# Fitting an antibody to the NEAT domain of IsdC

This site asks a binder to cover aromatic and aliphatic side chains while also satisfying the charges and exposed backbone beside them. It lies on the NEAT domain of iron-regulated surface determinant protein C (IsdC) from Staphylococcus aureus, and the binder is an antibody Fv.

Target sequence: ADSGTLNYEVYKYNTNDTSIANDYFNKPAKYIKKNGKLYVQITVNHSHWITGMSIEGHKENIISKNTAKDERTSEFEVSKLNGKIDGKIDVYIDEKVNGKPFKYDHHYNITYKFNGPTDVAG

Starting Fv: VH: QVQLQQSGPRLVRPSQTLSLTCAISGDSDSTKLYYWSWIRQSPSRGLEWLGRTSLGNLGANKYAVSVESRITVNPDTSRNQFTLQLNSVTPEDTALYYCARAEYDFFDYKPFDYWGQGTLVTVSS VL: QSALTQPASVSGSPGQSITISCTGTSSDIGSYSNVHWYQQHPDKAPKVLLYEVSKRASGVSSRFSGSKSGNTASLTISGLQAEDQADYHCQSVTSSNLLVFGGGTKLTVL

Folding the sequences together gives this model.
């Protein structure tokens, strides 16, 4: 099929370590094959905290936002739908959370583990 | 110093709802945020993490698969407390129940650094 | 089954070294940074002892050390003392971001 759903997890860079960051990535993702290329569409929650994302050096292409839920969906060209792919995430928080000021400003390398259907080759 | 004070009934009949409250008091580092969990302990299963919440918008609650159809953890930010609600209990839910705190981080899982005193709940007719 | 496997009991004499194992799978223990250990004395809540495999919590003696190899994490107590008599619990995180504990190990100091 040229599109479908895609299970995935977010790990710490180049490890099998699970990360709290994974909780901000809604599941499943979607995939689409177009013009001979593979794309994944990923929705994050707490969108205003996540100020940038890239996968395999491709910066996110934001395709939709849901301001009421603080969510956005971004599309990325990818080389495959199964296995580990490296990416980056920028996190910036400077606001009151539960009445308390909280500052967080970090740039992480991360690893996506995609578990897509094997009959859709990239 | 932070204290987690638990309250709630110690005897619950089968098929009813188990409800516990964890009240948070004392000094915390004002620059940090936390996850708040319920954990239970029994001789046959040892420690068992049940679920977690935040008192703010740190993400959706998360629950253990074994109880996810029956559990709700409710934050109460205005009273600085959170509750456990476990529906349709059976005698297998008999255990010592703890609430516990872990420091929030966007990336890393932190250990549980403060625990409540424990509440022994017996499920029996 | 998601529980991590620990021996039910271990014993040792004062001054000896003992090791408590915690065995899981590649989906939990295989993650080096997500293994924590707790010490629990009778009638008390657990307290963090080691975190992230081998880091000691504040105030914990250097007699306590941790390591892991493959899907097994280990807690070693050297120079065993009477006050080390307690239950010890390991904890990890699964690939589905769920927290799991071991069954616990009762350490008896003879």
């Amino acid at each position: 099929a040229d599109s479908g759903t895609l299970n995935y997890e977010v790990y710490k860079y180049n490890t099998n370590d699970t990360s709290i960051a994974n909780d901000y990535f809604n599941k499943p993702a979607k995939y689409i094959k177009k013009n001979g290329k593979l794309y994944v569409q990923i929705t994050v929650n707490h969108s205003h905290w996540i100020t940038g994302m890239s996968i395999e050096g491709h910066k996110e292409n934001i395709i939709s936002k849901n301001t009421a839920k603080d969510e956005r969906t971004s599309e990325f060209e990818v080389s495959k739908l199964n296995g580990k792919i490296d990416g980056k995430i920028d996190v910036y928080i400077d606001e009151k959370v539960n009445g308390k000021p909280f500052k967080y400003d970090h740039h992480y390398n991360i690893t996506y583990k995609f578990n897509g259907p094997t009959d859709v080759a990239g | 110093q932070v204290q987690l004070q638990q309250s709630g009934p110690r005897l619950v009949r089968p098929s009813q709802t188990l409800s516990l409250t964890c009240a948070i008091s004392g000094d915390s580092d004002s620059t940090k945020l936390y996850y708040w969990s319920w954990i239970r302990q029994s001789p046959s299963r040892g420690l068992e993490w049940l679920g977690r919440t935040s008192l703010g918008n740190l993400g959706a609650n998360k629950y253990a698969v074994s109880v996810e159809s029956r559990i709700t953890v409710n934050p109460d930010t205005s009273r600085n407390q959170f509750t456990l609600q476990l529906n349709s209990v059976t005698p297998e839910d008999t255990a010592l129940y703890y609430c516990a705190r872990a420091e929030y981080d966007f990336f890393d899982y932190k250990p549980f650094d403060y625990w409540g005193q424990g509440t022994l709940v017996t499920v029996s007719s | 089954q998601s529980a991590l496997t620990q021996p039910a009991s271990v014993s040792g004499s004062p001054g000896q070294s003992i090791t408590i194992s915690c065995t899981g799978t590649s989906s939990d223990i295989g993650s080096y940074s997500n293994v924590h250990w707790y010490q629990q004395h009778p009638d008390k809540a657990p307290k963090v002892l080691l975190y992230e495999v081998s880091k000691r919590a504040s105030g914990v003696s250097s007699r306590f050390s941790g390591s892991k190899s493959g899907n097994t994490a280990s807690l070693t107590i050297s120079g065993l003392q009477a006050e080390d008599q307690a239950d010890y619990h390991c904890q990890s995180v699964t690939s589905s971001n769920l927290l799991v504990f071991g069954g616990g190990t009762k350490l008896t100091v003879l």

Residues are numbered sequentially along each chain, without an antibody numbering scheme. However plausible they look, all structures and binding effects here are predictions, not measurements. Each variant is built on and compared with the current lead, initially the starting Fv.

## 1. Light-chain V93H

The light-chain replacement V93H, in CDR-L3, is predicted to boost binding. Valine only grazes target Thr18, whereas histidine rests against it and hydrogen-bonds to its backbone. A longer, polar side chain probably suits this exposed loop, and the variant becomes the current lead.

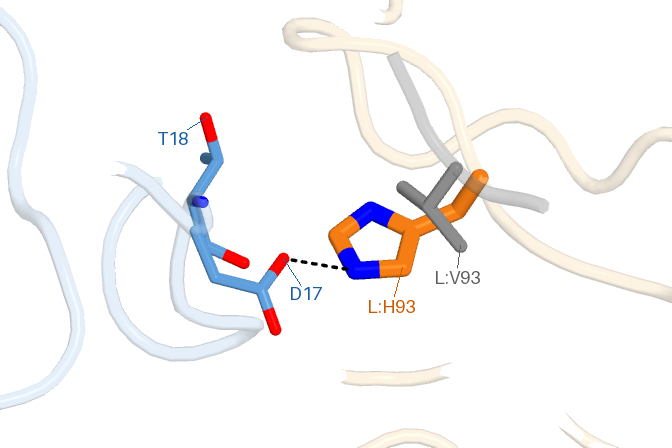
Light-chain V93H, with the old side chain in gray, the new one in orange, and target Asp17 and Thr18 in blue. Dashes in these pictures mark polar contacts in a single prediction; the text follows the consensus of the predictions, so the two can differ.

## 2. Heavy-chain F107D and Y109I, light-chain Y32D

Heavy-chain F107D and Y109I with light-chain Y32D leave predicted binding about the same. In CDR-H3, Asp107 keeps the backbone bonds to target Ser19 and Ile20, loses target Ile110 and adds a side-chain bond to Ser19. Heavy-chain Ile109 still meets target Ile20, while Asp32 in CDR-L1 bonds to the backbone of target Asn16. Polar gains may offset lost packing; the lead stands.

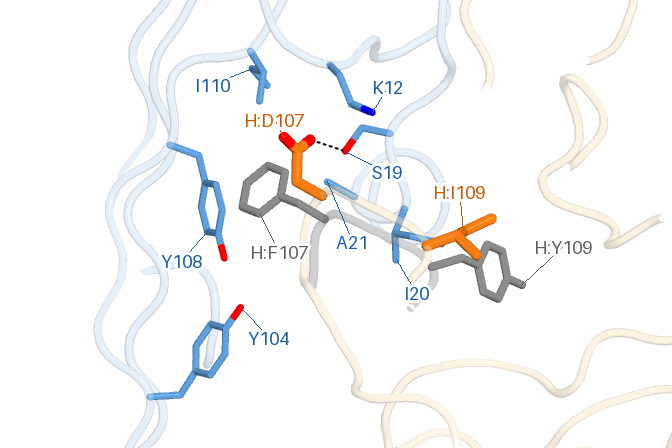
Heavy-chain F107D and Y109I near target Ser19, Ile20, Tyr108 and Ile110.

## 3. Heavy-chain L55T, F106I and Y109I

With heavy-chain L55T, F106I and Y109I, the design falls far behind in the prediction. Phe106 in CDR-H3 fills a hydrophobic pocket, and isoleucine there no longer reaches target Ile50 or Ile89. In CDR-H2, Thr55 touches target Asn98 without the earlier backbone bond, while heavy-chain Ile109 keeps target Ile20. An underfilled pocket is a likely cause, though no replacement is isolated.

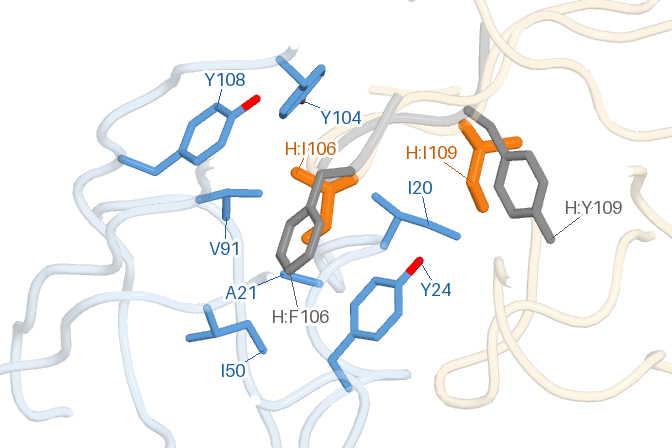
Heavy-chain F106I and Y109I with target Ile20, Tyr24, Ile50 and Val91.

## 4. Heavy-chain F107G

Heavy-chain F107G is predicted to diminish binding sharply. Phenylalanine lies against target Tyr108 and Ile110 while its backbone bonds to target Ser19 and Ile20. Glycine yields no reliable model of the complex, perhaps because it both removes packing and loosens CDR-H3.

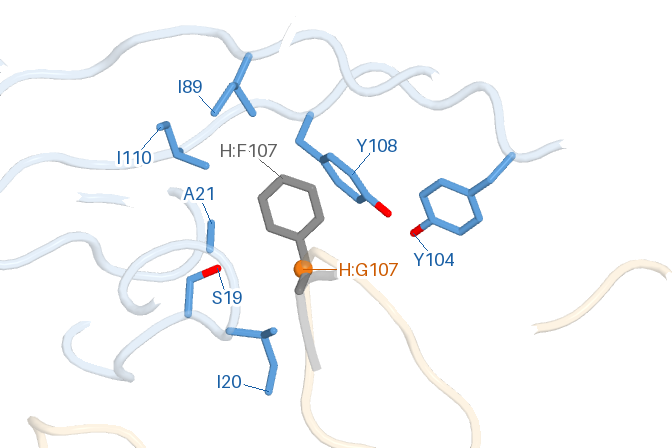
Heavy-chain F107G beside target Ser19, Ile20, Tyr108 and Ile110.

## 5. Light-chain N34K

Light-chain N34K, in CDR-L1, is predicted to be harmless but no improvement. Asparagine hardly engages the target; lysine lies against target Lys12, bringing two positive charges together. Repulsion may cancel the added contact, and the replacement is not kept.

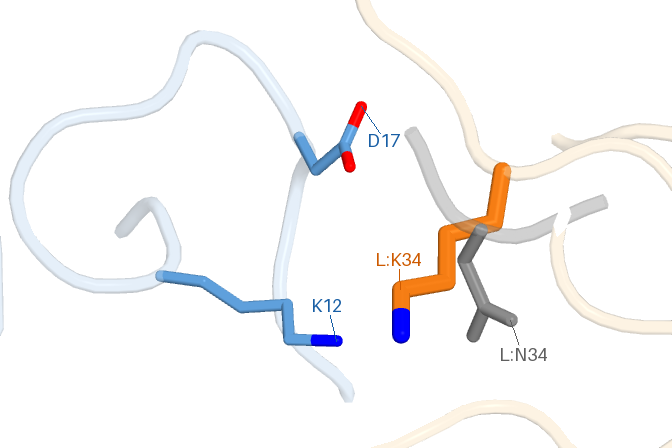
Light-chain N34K near target Lys12 and Asp17.

## 6. Heavy-chain G56N

The heavy-chain G56N variant underperforms in silico. This CDR-H2 glycine bonds through its backbone to target Asn98. Asparagine instead touches target Val97, while heavy-chain Leu58 moves from Val97 to target Trp49. The loop may accommodate asparagine poorly, but these exchanges give no clear cause.

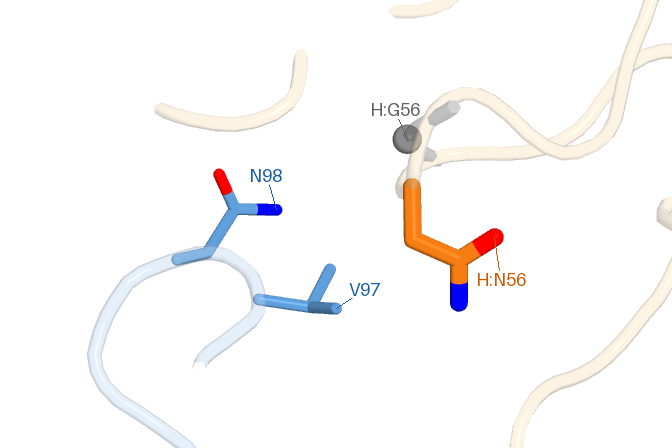
Heavy-chain G56N beside target Val97 and Asn98.

## 7. Heavy-chain L58P, F106L and D108T

Together, heavy-chain L58P, F106L and D108T are predicted to be very harmful. In the lead, heavy-chain Leu58 makes a backbone bond to target Tyr24, Phe106 fills the pocket, and Asp108 forms a salt bridge with target Lys12. All three interactions are at risk, but no dependable structure emerges to show which fails.

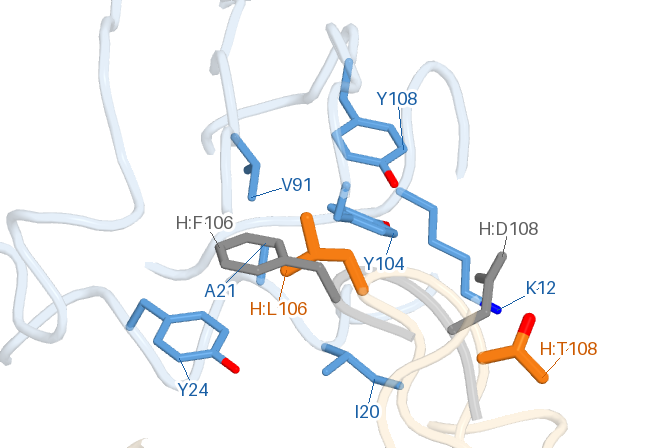
Heavy-chain F106L and D108T with target Lys12, Tyr24, Val91 and Tyr104.

## 8. Heavy-chain N57D, L58P and F106L

Heavy-chain N57D, L58P and F106L also come out far behind in the prediction. Asn57 in CDR-H2 only skims the target in the lead, and the variant cannot be placed with confidence. Heavy-chain Asp108 is retained this time, so suspicion falls on the shared pair: proline may distort CDR-H2, and leucine may fit the pocket poorly.

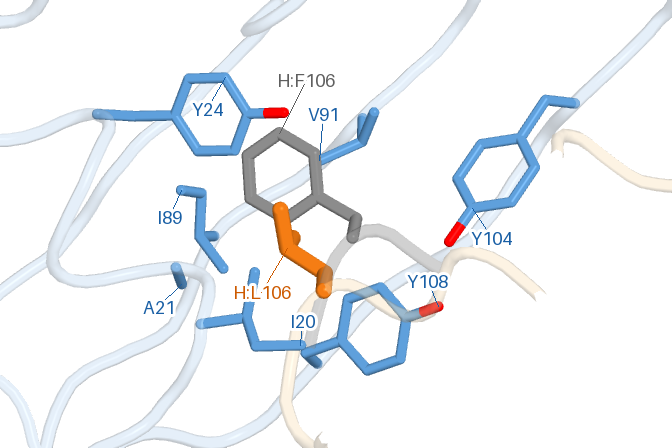
Heavy-chain F106L among target Ala21, Tyr24, Ile89 and Val91.

## 9. Light-chain S31N

Light-chain S31N ties with the current lead in silico. Where serine makes only glancing contact, this CDR-L1 asparagine meets target Asn16 and pairs backbones with target Asp17. Losses elsewhere, including the bond from heavy-chain Phe106 to target Tyr104, may balance that gain. Serine stays.

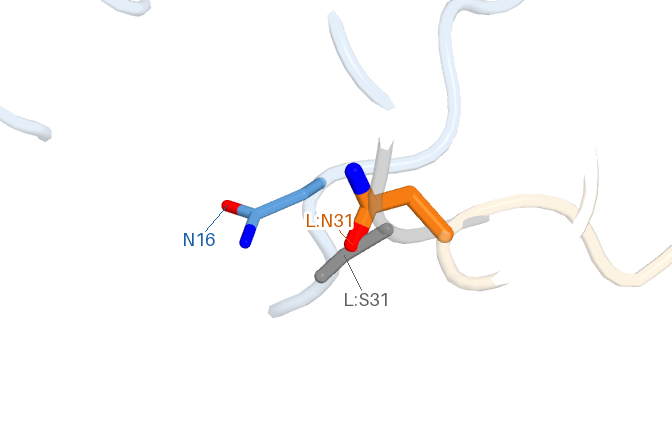
Light-chain S31N next to target Asn16.

## 10. Heavy-chain D105V and F107Y, light-chain N34H

Combining heavy-chain D105V and F107Y with light-chain N34H is predicted to be helpful. In CDR-H3, Tyr107 preserves the ring's packing and adds hydrogen bonds to the backbone of target Tyr13 and Asn109, while Val105 gives up a bond to target Tyr104. Light-chain His34 bonds to target Lys12 and Asp17. The tyrosine hydroxyl is an attractive explanation, but its share is not isolated. All three replacements enter the lead.

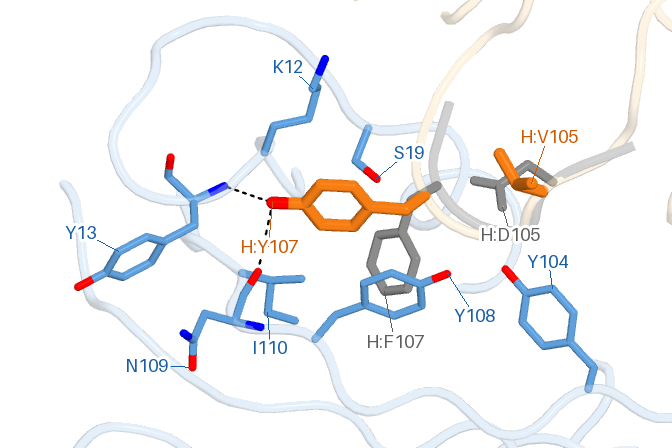
Heavy-chain F107Y and D105V with target Tyr13, Tyr104, Tyr108 and Asn109.

## 11. Heavy-chain L55Y, L58Q and V105L

The variant carrying heavy-chain L55Y, L58Q and V105L underperforms badly in silico. In CDR-H2, Tyr55 loses the backbone bond to target Asn98, and Gln58 leaves target Trp49 for His46. Heavy-chain Leu105 gains contact with target Phe102 and Tyr104, but the Fv shifts, breaking the bonds from heavy-chain Lys62 to target Asp23 and from heavy-chain Phe106 to target Ala21. That displacement probably outweighs the local gains.

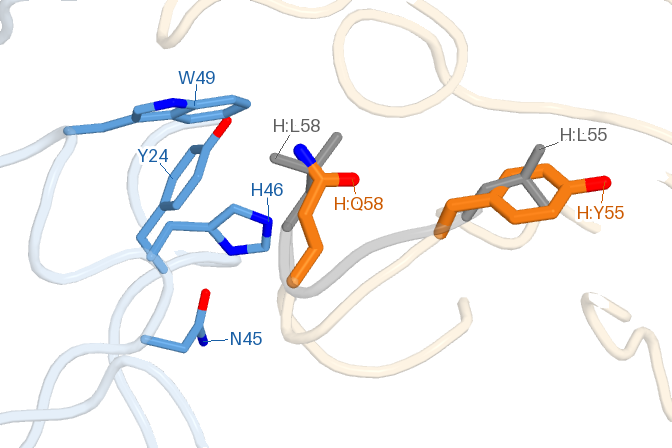
Heavy-chain L58Q and L55Y near target Tyr24, His46 and Trp49, with the old binder overlaid on the new pose.

## 12. Heavy-chain S30I, N57A and Y107W

Heavy-chain S30I, N57A and Y107W are predicted to diminish binding greatly. Ser30 in CDR-H1 is peripheral, but alanine removes a side chain that bonds to target His46. Tryptophan lacks the tyrosine hydroxyl and may be too bulky. With no trustworthy model of the complex, the cause remains open.

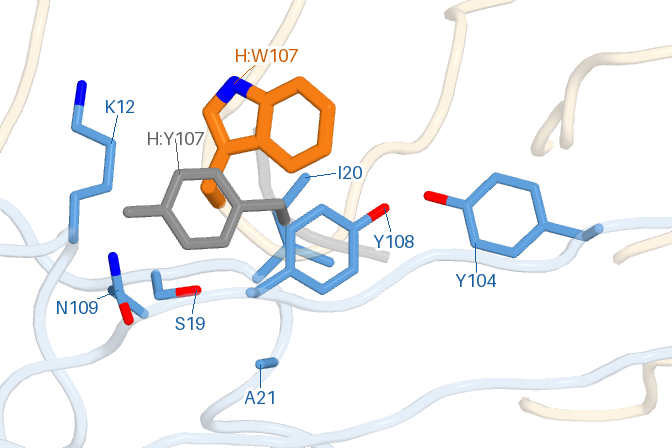
Heavy-chain Y107W among target Lys12, Ser19, Tyr108 and Asn109.

## 13. Heavy-chain K32L

Heavy-chain K32L, in CDR-H1, is predicted to be harmful. Both side chains merely brush target Phe102, so local contacts do not explain the result. The effect may be indirect, since heavy-chain Tyr107 loses its bond to target Asn109 and light-chain Asn97 its bond to target Asp23.

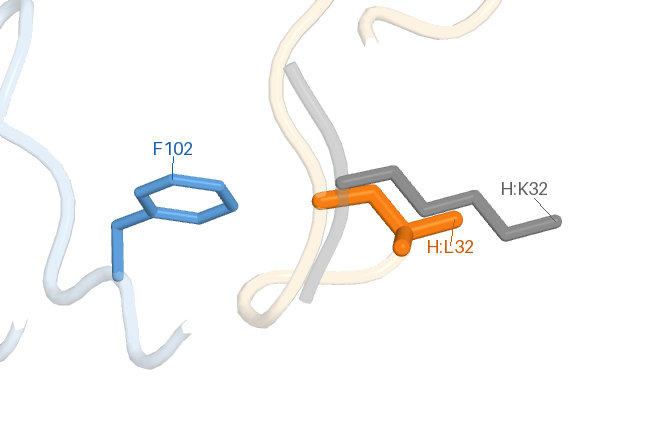
Heavy-chain K32L near target Phe102.

## 14. Heavy-chain V105D

Restoring aspartate through heavy-chain V105D comes out ahead in the prediction. Valine scarcely reaches target Tyr104, whereas the carboxylate recovers the hydrogen bond to it. This suggests that variant 10 advances despite D105V, through one or both of its other replacements. The current lead now carries Asp105.

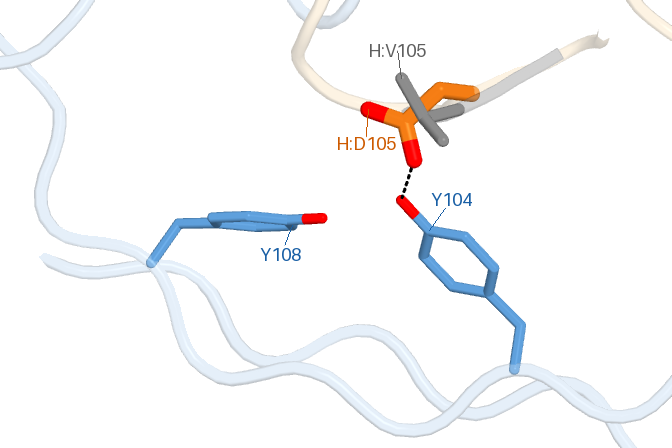
Heavy-chain V105D beside target Tyr104 and Tyr108.

## 15. Heavy-chain D105L

A steep drop in predicted binding follows heavy-chain D105L. Leucine's side chain cannot accept the hydrogen bond from target Tyr104, and no convincing bound arrangement is found. With valine also trailing aspartate, the position appears to favor a small polar partner over a hydrocarbon.

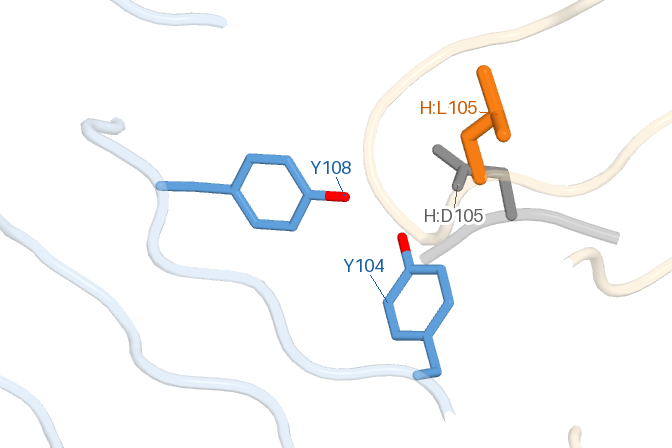
Heavy-chain D105L beside target Tyr104 and Tyr108.

## 16. Light-chain S95R

Light-chain S95R slightly outperforms the current lead in silico. In CDR-L3, serine's backbone bond to target Thr18 gives way to a bond from arginine to target Tyr11, while light-chain His34 loses its bond to target Lys12. The longer reach seems to bring a small net benefit, and arginine is carried forward.

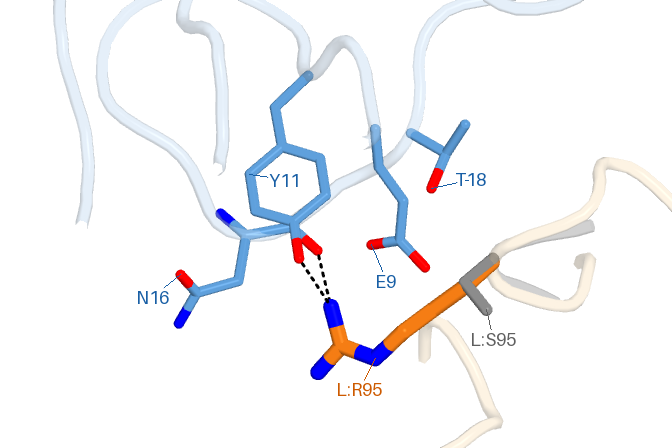
Light-chain S95R with target Glu9, Tyr11, Asn16 and Thr18.

## 17. Heavy-chain G56V and Y107D, light-chain H34N

Heavy-chain G56V and Y107D with light-chain H34N are predicted to be neutral overall. Heavy-chain Val56 gains contact with target Trp49 and Glu95. Heavy-chain Asp107 loses target Tyr13, Asn109 and Ile110, but keeps its own backbone bonds and adds a side-chain bond to target Ser19. Light-chain Asn34 largely withdraws from target Lys12. These changes may cancel, and the lead is unchanged.

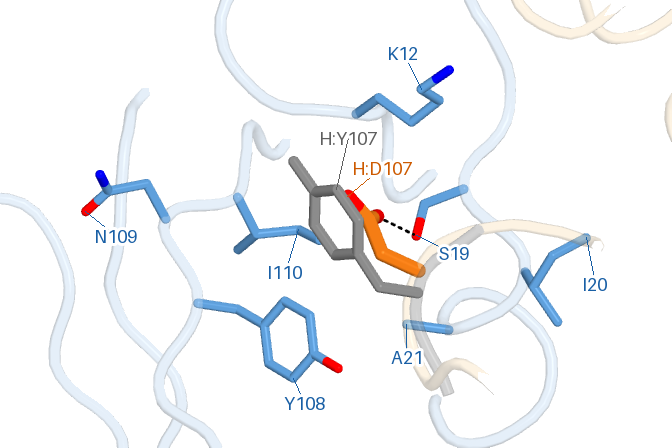
Heavy-chain Y107D among target Ser19, Ile20, Asn109 and Ile110.

## 18. Heavy-chain G56V and N57D, light-chain H34N

Heavy-chain G56V and N57D with light-chain H34N edge slightly ahead in the prediction. Heavy-chain Val56 has no consistent partner here, heavy-chain Asp57 keeps a hydrogen bond to target His46, and light-chain Asn34 again makes little contact. New bonds from light-chain Ser31 and His93 to target Asp17 and Thr18 may contribute, but the replaced residues' own contacts do not explain the gain. All three are kept.

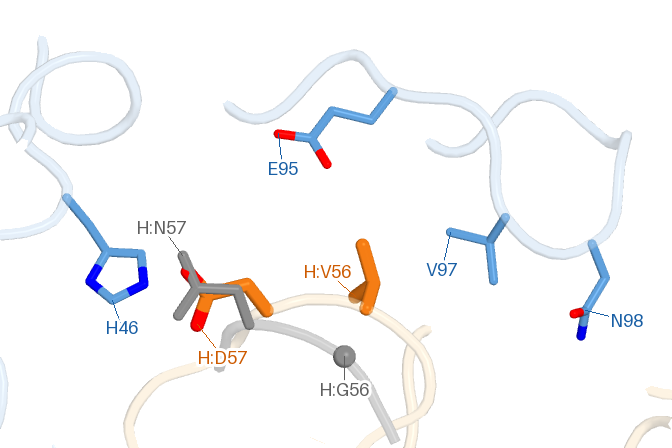
Heavy-chain N57D and G56V near target His46, Glu95, Val97 and Asn98.

## 19. Heavy-chain T31L

Heavy-chain T31L makes no appreciable difference in silico. This CDR-H1 threonine sits at the fringe of target Phe102 and Lys103, while leucine settles against target Pro101. A salt bridge to target Lys100 appears and one to target Asp23 disappears, possibly an even trade. Threonine stays.

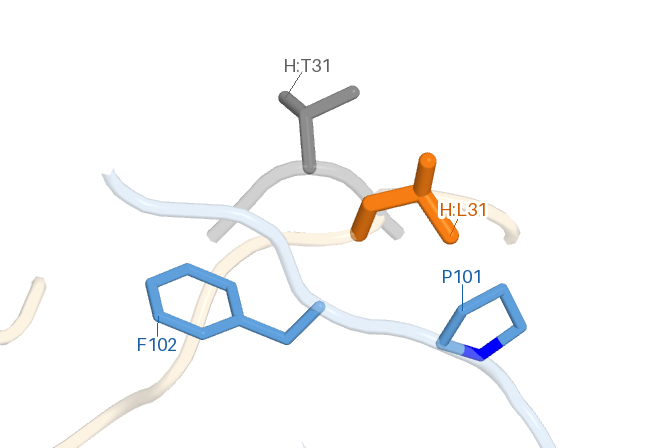
Heavy-chain T31L beside target Pro101 and Phe102.

## What the predictions favor

Variant 18 is the best design overall, far ahead of the starting Fv in predicted binding and with a confidently modelled interface. It carries heavy-chain G56V, N57D and F107Y and light-chain V93H and S95R.

Final Fv: VH: QVQLQQSGPRLVRPSQTLSLTCAISGDSDSTKLYYWSWIRQSPSRGLEWLGRTSLVDLGANKYAVSVESRITVNPDTSRNQFTLQLNSVTPEDTALYYCARAEYDFYDYKPFDYWGQGTLVTVSS VL: QSALTQPASVSGSPGQSITISCTGTSSDIGSYSNVHWYQQHPDKAPKVLLYEVSKRASGVSSRFSGSKSGNTASLTISGLQAEDQADYHCQSHTRSNLLVFGGGTKLTVL

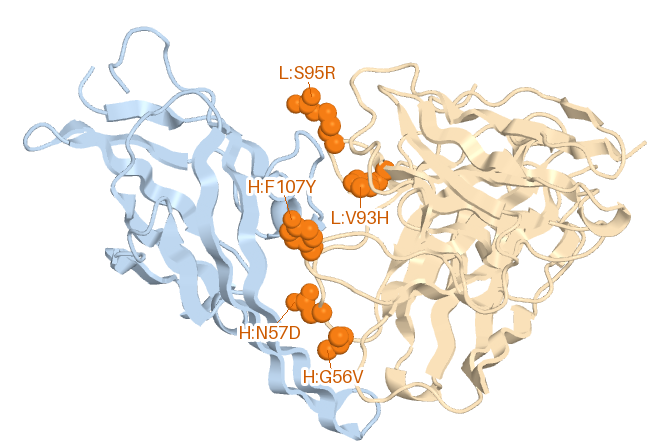
The whole final complex, with the target in pale blue, the binder in pale orange and side chains that differ from the start as orange spheres.

The predictions favor an interface centered on heavy-chain CDR-H3. Its Phe106 fills the pocket formed by target Ala21, Tyr24, Ile50, Ile89, Val91, Tyr104 and Tyr108. Heavy-chain Tyr107 combines ring packing with bonds to the target backbone, although aspartate is tolerated there alongside other replacements. Acidic side chains flank this pair: heavy-chain Asp105 bonds to target Tyr104 and Tyr108, and heavy-chain Asp108 pairs with target Lys12.

Around that core, heavy-chain Leu33 covers target Val97 and Phe102, and heavy-chain Leu58 covers target Trp49. Heavy-chain Arg52 and Lys62 complement target Asp23, and heavy-chain Asp57 bonds to target His46. In CDR-L3, polar side chains with reach are favored: light-chain His93 for the backbone of target Thr18 and, more modestly, light-chain Arg95, which pairs with target Glu9 in the final model.

The predictions argue against heavy-chain glycine at 107, valine or leucine at 105, asparagine at 56 and leucine at 32. Heavy-chain isoleucine or leucine at 106, proline or glutamine at 58 and tryptophan at 107 also look risky, though each appears only in combinations. Extra contacts at the rim often bring no predicted gain, so preserving the aromatic core and its hydrogen bonds comes first.